# Reading a nanobody interface on a β-galactosidase domain

The surface this nanobody covers is a mostly greasy sheet of β-strands, dotted with arginines and edged by loops that offer both oily side chains and exposed backbone. It belongs to the C-terminal domain of a Streptomyces β-galactosidase, and the question throughout is which binder side chains suit it. Structures and outcomes alike are computed, not measured: each effect comes from comparing how a structure prediction model scores the interface of one design against another.

Target sequence: MTGPYAGHRDVETAHRVTPDGTTLLFLLNHGARAAHLTAHAPAADLLTGKRVERGDALPLGPRSVAVLRLQ

Starting nanobody: QVQLQESGGGLVQAGGSLRLSCAASGTLRNIYFMGWYRQAPGKEREFVATIKDDGSPYYADSVKGRFTISRDNAKNTVYLQMNSLKPEDTAVYYCAVFDFDFSNLRRLYLYWGQGTQVTVSS

In silico complex, binder last:
Amino acid sequence: MTGPYAGHRDVETAHRVTPDGTTLLFLLNHGARAAHLTAHAPAADLLTGKRVERGDALPLGPRSVAVLRLQ
Amino acid sequence: QVQLQESGGGLVQAGGSLRLSCAASGTLRNIYFMGWYRQAPGKEREFVATIKDDGSPYYADSVKGRFTISRDNAKNTVYLQMNSLKPEDTAVYYCAVFDFDFSNLRRLYLYWGQGTQVTVSS
Repeated sequence: MTGPYAGHRDVETAHRVTPDGTTLLFLLNHGARAAHLTAHAPAADLLTGKRVERGDALPLGPRSVAVLRLQ
Repeated sequence: QVQLQESGGGLVQAGGSLRLSCAASGTLRNIYFMGWYRQAPGKEREFVATIKDDGSPYYADSVKGRFTISRDNAKNTVYLQMNSLKPEDTAVYYCAVFDFDFSNLRRLYLYWGQGTQVTVSS
């Protein structure tokens, strides 16, 4: 498992580049416990509107999803 | 295939109110989040409000206290009650639906509406 979030065994990551060049990072916590991630780049969560910067805490609840628009 | 139908936009004077609706239909699995983004001319599309399947709402700071989001899960419909409208709320408002496949595929699908114009005059 590779990538900046690879140390979280229950968290699946995927990304997609939209036609306008924006990168969406999908984080899916399959586990029963919250995952306490750290943002590796500036992003906005499309689900909640929360913005994060590199190094900010990025808590991801059990069986929950984040969709991060990078940059 | 998923279709989104927005309605409720229009022209209103500052201080007025509008109620937007967006009904989702088609091959939906689990509508995880529904909500609204907006785009003014020359600007990027910005987050306005979303609501999770459990009813938890999320708002941009610029609209908190003025806008209320709600959803009717039986009708797959999201509503945005917009009160105390300001000229800076003028934009095309886009419905967004985040449909999550909880099966073994575990995929999140994002659908956008075609947009409804909201114009707030002084």

Binder residues are numbered straight along the chain, not by an antibody scheme. On the target, the strands supply F26, L28, V65 and V67 along with R16, R63 and R69, while the loops supply H30, L46, L47 and T48. In the starting design, CDR1, CDR2 and the framework gather mainly around L46 to G49, and the long CDR3 reaches across the strands. Each mutant is compared with the parent, meaning the best design so far; the starting design is the first parent.

## 1. Y32K

Y32 sits in CDR1, where its ring rests against the target's L47 and V65. The swap puts a long, positively charged chain there. Should I prioritize Y32K when choosing which binders to make?

Result: No, deprioritize it; binding is predicted to fall. K32 gives up both oily contacts and only grazes R63. The likely reason is charge: lysine and arginine are both positive, and lysine is a poor replacement for a ring on a greasy surface. The parent is unchanged.

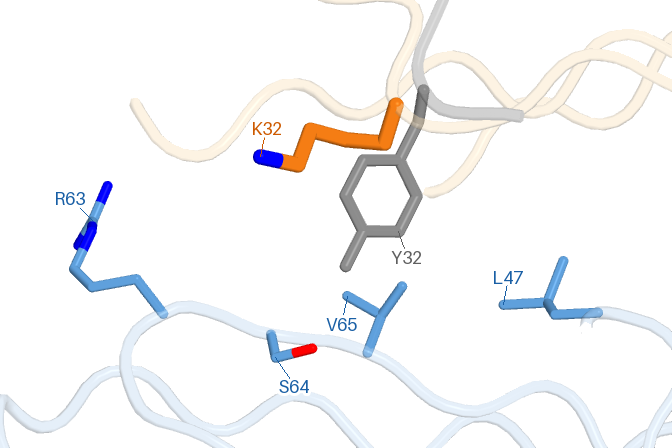
Close-up of Y32K, with the old side chain gray, the new one orange and the target's L47, R63, S64 and V65 blue. Dashes in these pictures mark polar contacts in a single prediction; the text counts only contacts that most of the models share.

## 2. R106E

R106, in CDR3, forms a salt bridge with the target's E12. The swap reverses its charge. Can I order R106E without worrying about losing binding?

Result: Yes, predicted binding should improve. The salt bridge goes, and E106 comes lightly against R16, an oppositely charged neighbor. Next door, the binder's L105 now lies against E12 and makes a backbone hydrogen bond to R16. A negative charge probably suits this arginine-bearing stretch better. R106E is carried forward into the new parent.

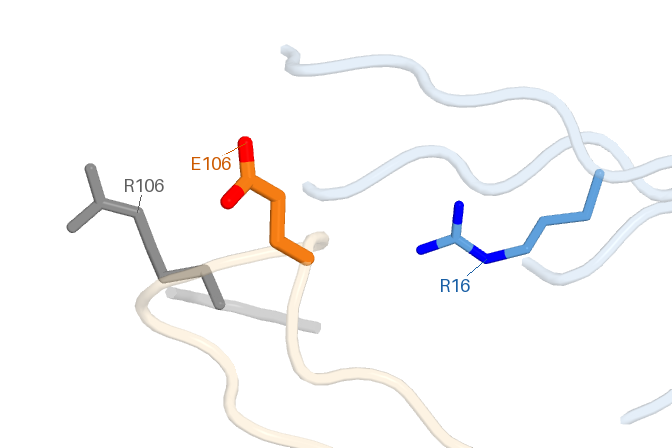
Close-up of R106E, the old binder laid onto the new pose, with the target's R16.

## 3. S103E

S103 lies in CDR3 and makes only slight contact with the target's H30. The swap replaces a small polar side chain with a longer, negatively charged one. Does S103E compromise binding relative to the parent?

Result: No, it roughly matches it by prediction. E103 finds no lasting partner on the target. Elsewhere, R45 gains a backbone hydrogen bond to R69 while L105 loses its own to R16. The old serine did little, so there was probably little to lose. The parent stays.

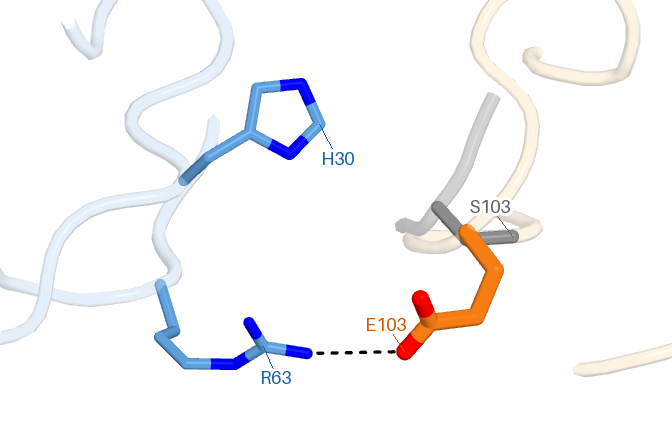
Close-up of S103E, with the target's H30 and R63.

## 4. F33H

F33, in CDR1, lies against the target's L47. Histidine keeps an aromatic ring but makes it smaller and more polar. Is the F33H mutant a poorer binder of the target than the parent?

Result: No, it is predicted to be a roughly equivalent binder. H33 still covers L47 and adds a side-chain hydrogen bond to that residue's backbone, while F102 loses its contact with V65. The new polar contact may offset what the smaller ring gives up. The parent stays.

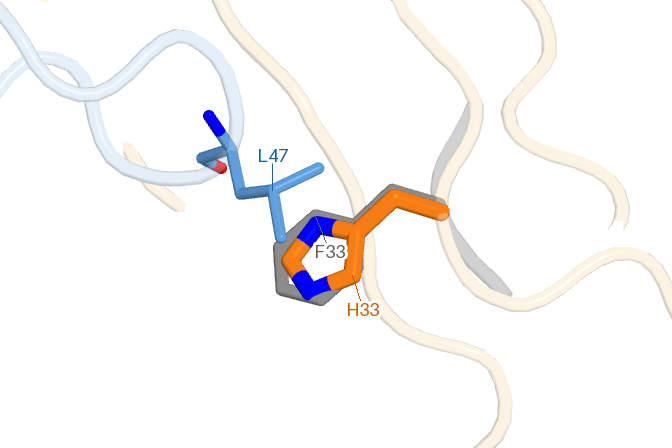
Close-up of F33H, with the target's L47.

## 5. Y32V

Back at Y32, which still rests on L47 and V65 in the current parent, this swap keeps an oily character but removes the ring and much of the bulk. Choose one label for Y32V: beneficial, detrimental, or neutral.

Result: Detrimental, and by a large predicted margin. The model no longer settles on a reliable placement for the binder, so no new contacts can be read. Valine is probably too small to do the tyrosine's work. With Y32K also falling short, neither oiliness alone nor length alone replaces the ring here. The parent stays.

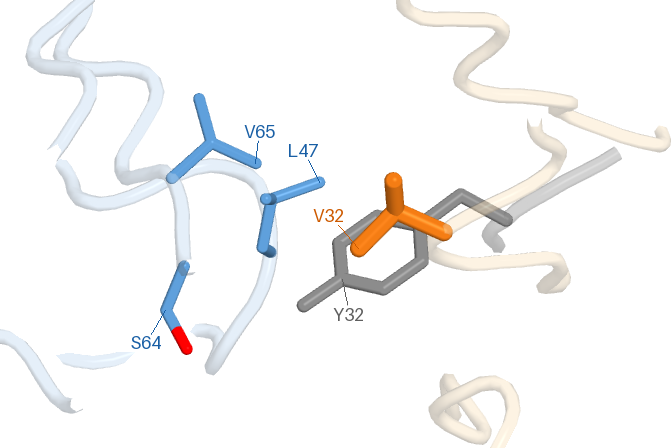
Close-up of Y32V, with the target's L47, S64 and V65.

## 6. F98L

F98, in CDR3, lies over the target's L46 and L47. The swap trades an aromatic ring for a smaller, still oily side chain. Should I prioritize F98L when choosing which binders to make?

Result: Yes, prioritize it; binding is predicted to rise. L98 moves to F26, and the neighbors rearrange: F33 reaches V67, K52 covers L47, and Y32 trades L47 for S64. Perhaps the smaller side chain leaves the surrounding residues more room. F98L joins R106E in the new parent.

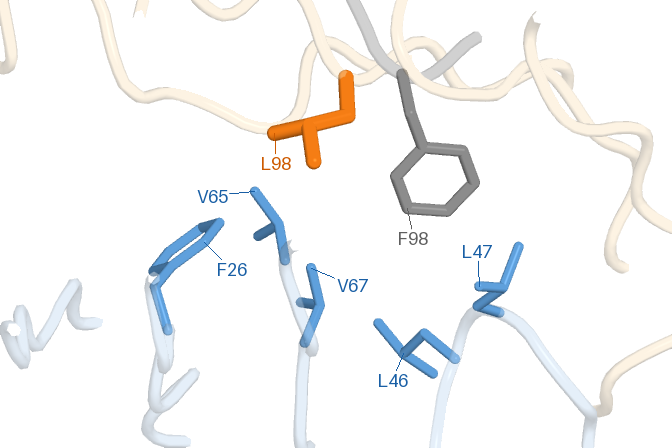
Close-up of F98L, with the target's F26, L46, L47, V65 and V67.

## 7. R107E

R107 is in CDR3, beside the E106 already carried forward, but has no lasting contact with the target. The swap reverses its charge. Can I order R107E without worrying about losing binding?

Result: Yes, binding should hold roughly steady, by prediction. E107 touches the target no more than R107 did, which fits a side chain that takes no direct part in the interface. The parent stays.

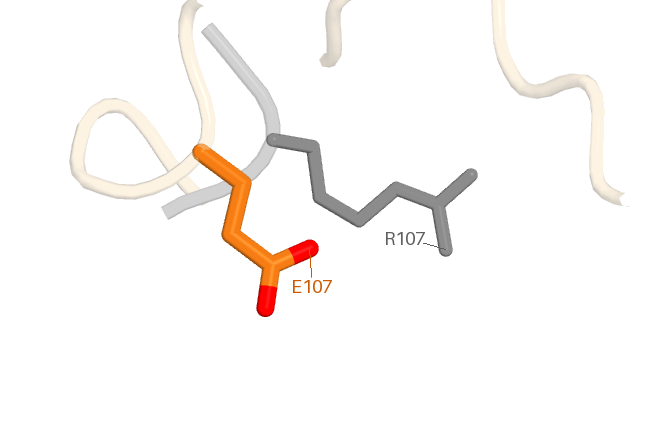
Close-up of R107E, where no target residue is close enough to be drawn.

## 8. L105P

L105, in CDR3, lies against the target's E12, an oily side chain beside a charged one. Proline is also nonpolar, but compact and rigid. Does L105P compromise binding relative to the parent?

Result: No, it's a predicted improvement. P105 leaves E12 and settles against H30 instead. A plausible reason is that a nonpolar side chain is better matched to the histidine's ring than to a glutamate's charge. L105P is carried forward, so the parent now holds R106E/F98L/L105P.

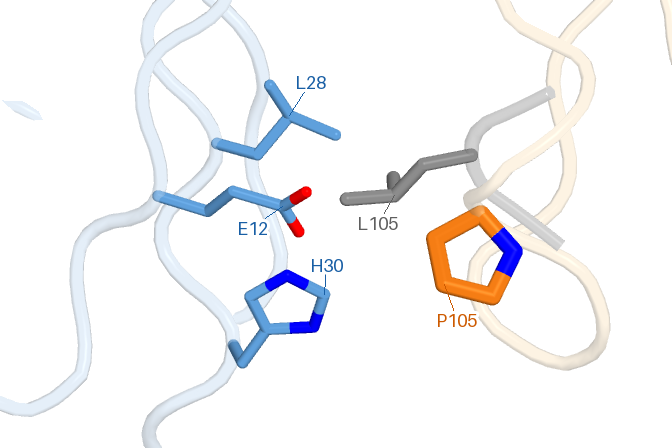
Close-up of L105P, with the target's E12, L28 and H30.

## 9. L108V

L108, in CDR3, covers the target's F26 and L28, and its backbone hydrogen-bonds to R16. Valine is oily too, but slightly smaller. Is the L108V mutant a poorer binder of the target than the parent?

Result: Yes, a poorer binder by prediction. V108 still covers F26 and L28, but the backbone hydrogen bond to R16 is gone. Farther off, F33 loses V67 and F100 loses L28. Valine's smaller size probably fills this greasy spot less well. The parent stays.

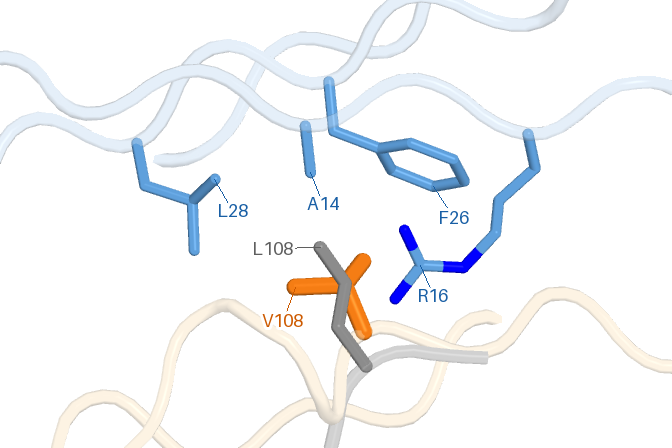
Close-up of L108V, with the target's A14, R16, F26 and L28.

## 10. R107E, on the newer parent

The same charge reversal returns, now with P105 two positions away. R107 still has no lasting contact with the target. Choose one label for R107E: beneficial, detrimental, or neutral.

Result: Detrimental, by prediction. E107 makes no lasting contact either, so the contacts do not explain the drop. What can be said is that the same swap was roughly neutral before L105P, so its predicted effect depends on the background. The parent stays.

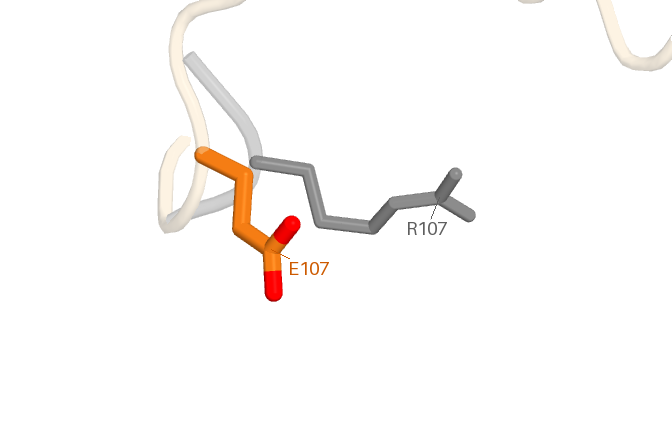
Close-up of R107E on the newer parent, where no target residue is close enough to be drawn.

## 11. F33L

In this parent, F33 covers both L47 and V67 of the target. Leucine stays oily but loses the ring. Should I prioritize F33L when choosing which binders to make?

Result: No, deprioritize it; predicted binding falls sharply. L33 keeps L47 but loses V67, and F47 in the framework loses L46. Leucine probably lacks the ring's breadth to cover both target residues at once. The parent stays.

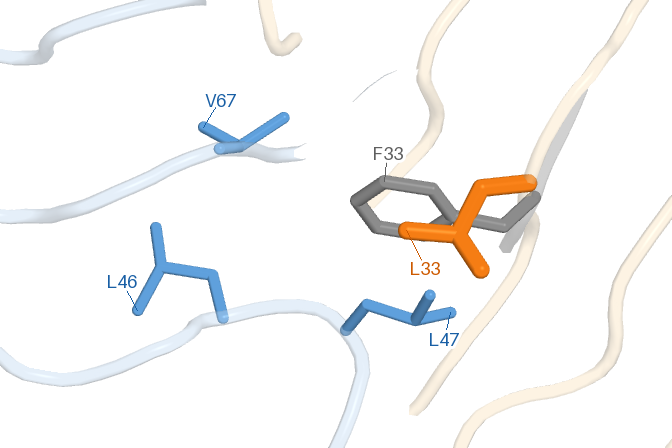
Close-up of F33L, with the target's L46, L47 and V67.

## 12. L28I

This is the binder's own L28, in CDR1, not the target residue of the same name. It has no lasting contact with the target, and isoleucine is an oily side chain of the same size. Can I order L28I without worrying about losing binding?

Result: Yes, binding should hold roughly steady, by prediction. I28 makes no lasting contact either. A mild change of shape away from the interface would be expected to matter little. The parent stays.

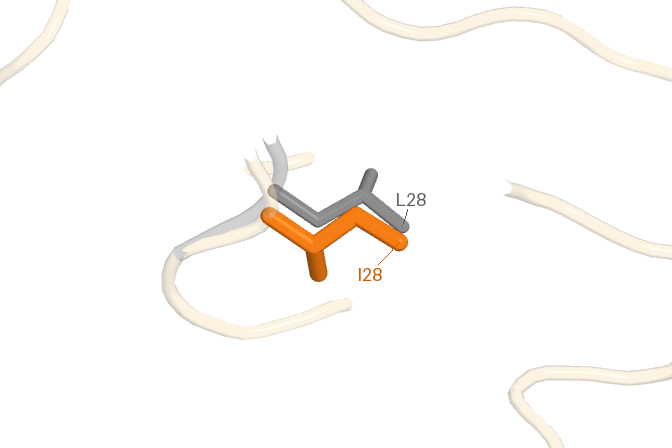
Close-up of the binder's L28I, where no target residue is close enough to be drawn.

## 13. F102Y

F102, in CDR3, has the widest reach of any binder side chain here, touching the target's L28, N29, H30, R63, S64 and V65. Tyrosine adds a single hydroxyl to the ring. Does F102Y compromise binding relative to the parent?

Result: Yes, the prediction is that it compromises it. Y102 loses all six contacts, F33 lets go of V67, and F47 loses L46 and L47. The added polar group may be unwelcome where the plain ring was buried. The parent stays.

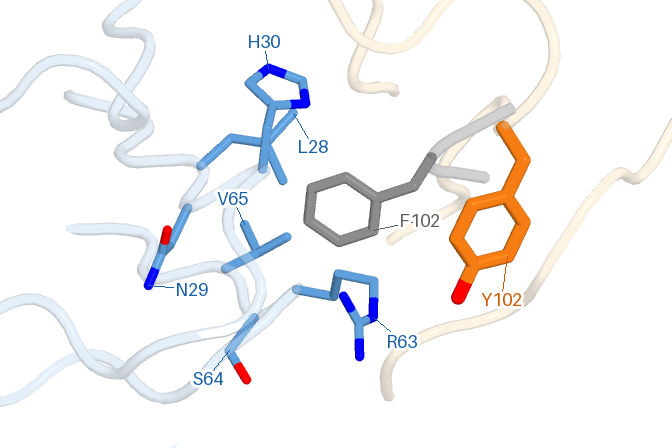
Close-up of F102Y, with the target's L28, N29, H30, R63, S64 and V65.

## 14. L108G

L108 again covers F26 and L28, with its backbone bonded to R16. Glycine removes the side chain altogether. Is the L108G mutant a poorer binder of the target than the parent?

Result: Yes, a poorer binder by prediction. G108 keeps the backbone hydrogen bond to R16 but loses the oily contacts, and F33 again loses V67. Since the hydrogen bond survives, the missing oily bulk is the likelier cause, in line with L108V. The parent stays.

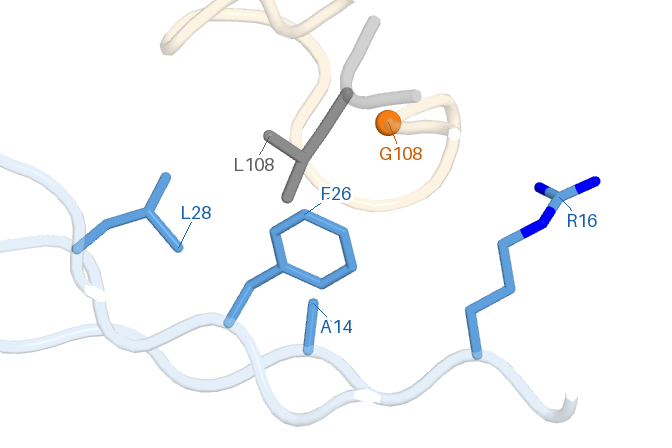
Close-up of L108G, with the target's A14, R16, F26 and L28.

## 15. F33Y

F33 covers L47 and V67. Tyrosine keeps the ring that leucine lacked and adds a hydroxyl. Choose one label for F33Y: beneficial, detrimental, or neutral.

Result: Detrimental, with a large predicted loss. Y33 keeps L47 but not V67, Y32 loses its contacts with S64 and the backbone of V65, and K52 loses L47. The polar hydroxyl probably sits badly beside oily V67. The parent stays.

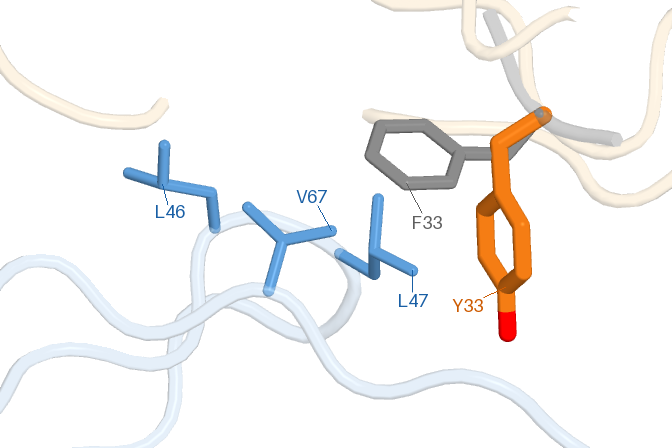
Close-up of F33Y, with the target's L46, L47 and V67.

## 16. F102G

F102 spans the same six target residues as before. Glycine leaves nothing to span them with. Should I prioritize F102G when choosing which binders to make?

Result: No, deprioritize it; binding is predicted to fall. G102 has no lasting contact, F33 loses V67, and L108 loses L28. Without a side chain, position 102 cannot cover the oily surface, which is probably the main cost. The parent stays.

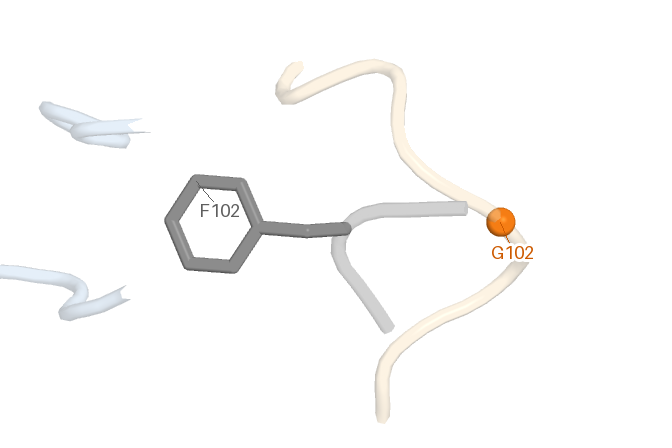
Close-up of F102G, the old binder laid onto the new pose, where no target residue is close enough to be drawn.

## 17. Y58R

Y58, in CDR2, rests on the target's L47 and T48. Arginine is long and positively charged. Can I order Y58R without worrying about losing binding?

Result: No, binding likely drops, by prediction. R58 stays near L47 and T48 but only skims them. A charged chain is probably a poor match for oily L47 and uncharged T48. The parent stays.

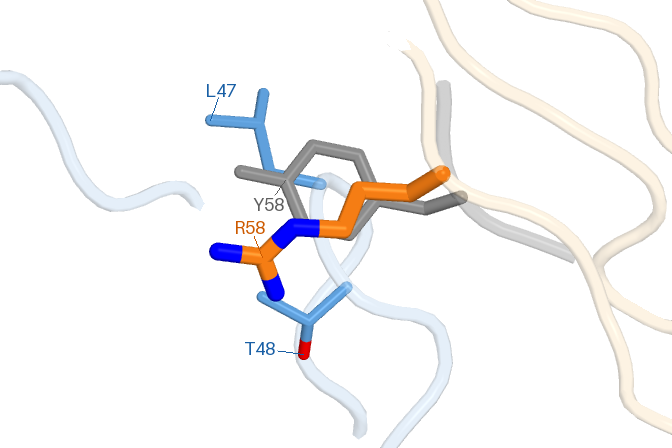
Close-up of Y58R, with the target's L47 and T48.

## 18. Y58N

At the same position, asparagine is small and polar but uncharged. Y58 still rests on L47 and T48. Does Y58N compromise binding relative to the parent?

Result: No, it roughly matches it by prediction. N58 stays against T48, and its side chain hydrogen-bonds to the backbone of L47. That bond may make up for the lost ring, something arginine did not manage. The parent stays.

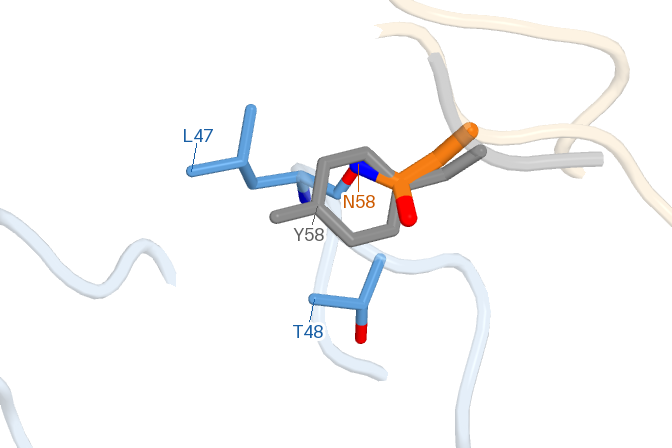
Close-up of Y58N, with the target's L47 and T48.

## The best design

The best design is the starting nanobody with R106E/F98L/L105P, and it is predicted to bind far better than the start.

Best design: QVQLQESGGGLVQAGGSLRLSCAASGTLRNIYFMGWYRQAPGKEREFVATIKDDGSPYYADSVKGRFTISRDNAKNTVYLQMNSLKPEDTAVYYCAVLDFDFSNPERLYLYWGQGTQVTVSS

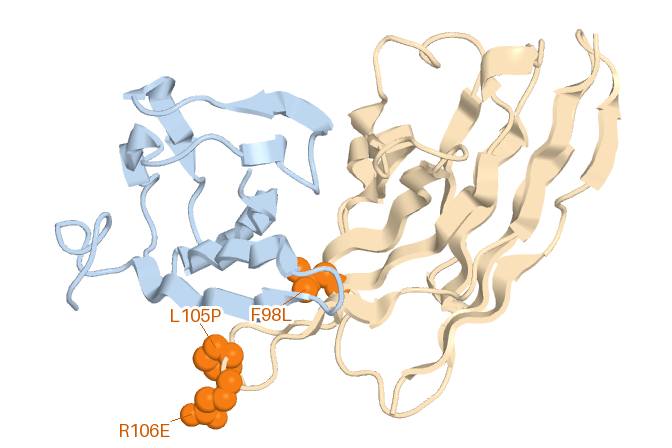
The whole final complex, target pale blue and binder pale orange, with the side chains that differ from the start as orange spheres.

## What this target wants from a binder

The predictions favor flat aromatic side chains over the greasy strands. Position 32 wants its tyrosine, since neither lysine nor valine replaces it. Position 102 wants a plain phenylalanine, since a hydroxyl or an empty space both cost binding. Position 33 wants phenylalanine in the final background, where it covers L47 and V67; histidine was tolerated only in an earlier parent and is untested in this one. Contact with V67 is also lost in the weaker mutants at 102 and 108, which hints that it matters without proving it.

Position 108 wants leucine's full oily bulk against F26 and L28. Position 98 favors leucine over phenylalanine, position 105 proline over leucine, and position 106, near R16, a negative charge over a positive one. Position 58 accepts tyrosine or asparagine beside L47 and T48, but not arginine.

What to avoid, then, is positive charge at 32 and 58, added hydroxyls at 33 and 102, and shrinkage at 32, 102 and 108. Distance from the target is no guarantee of safety: L28I looks harmless, yet R107E turns from neutral to harmful as the background changes, so swaps are worth retesting whenever the parent does.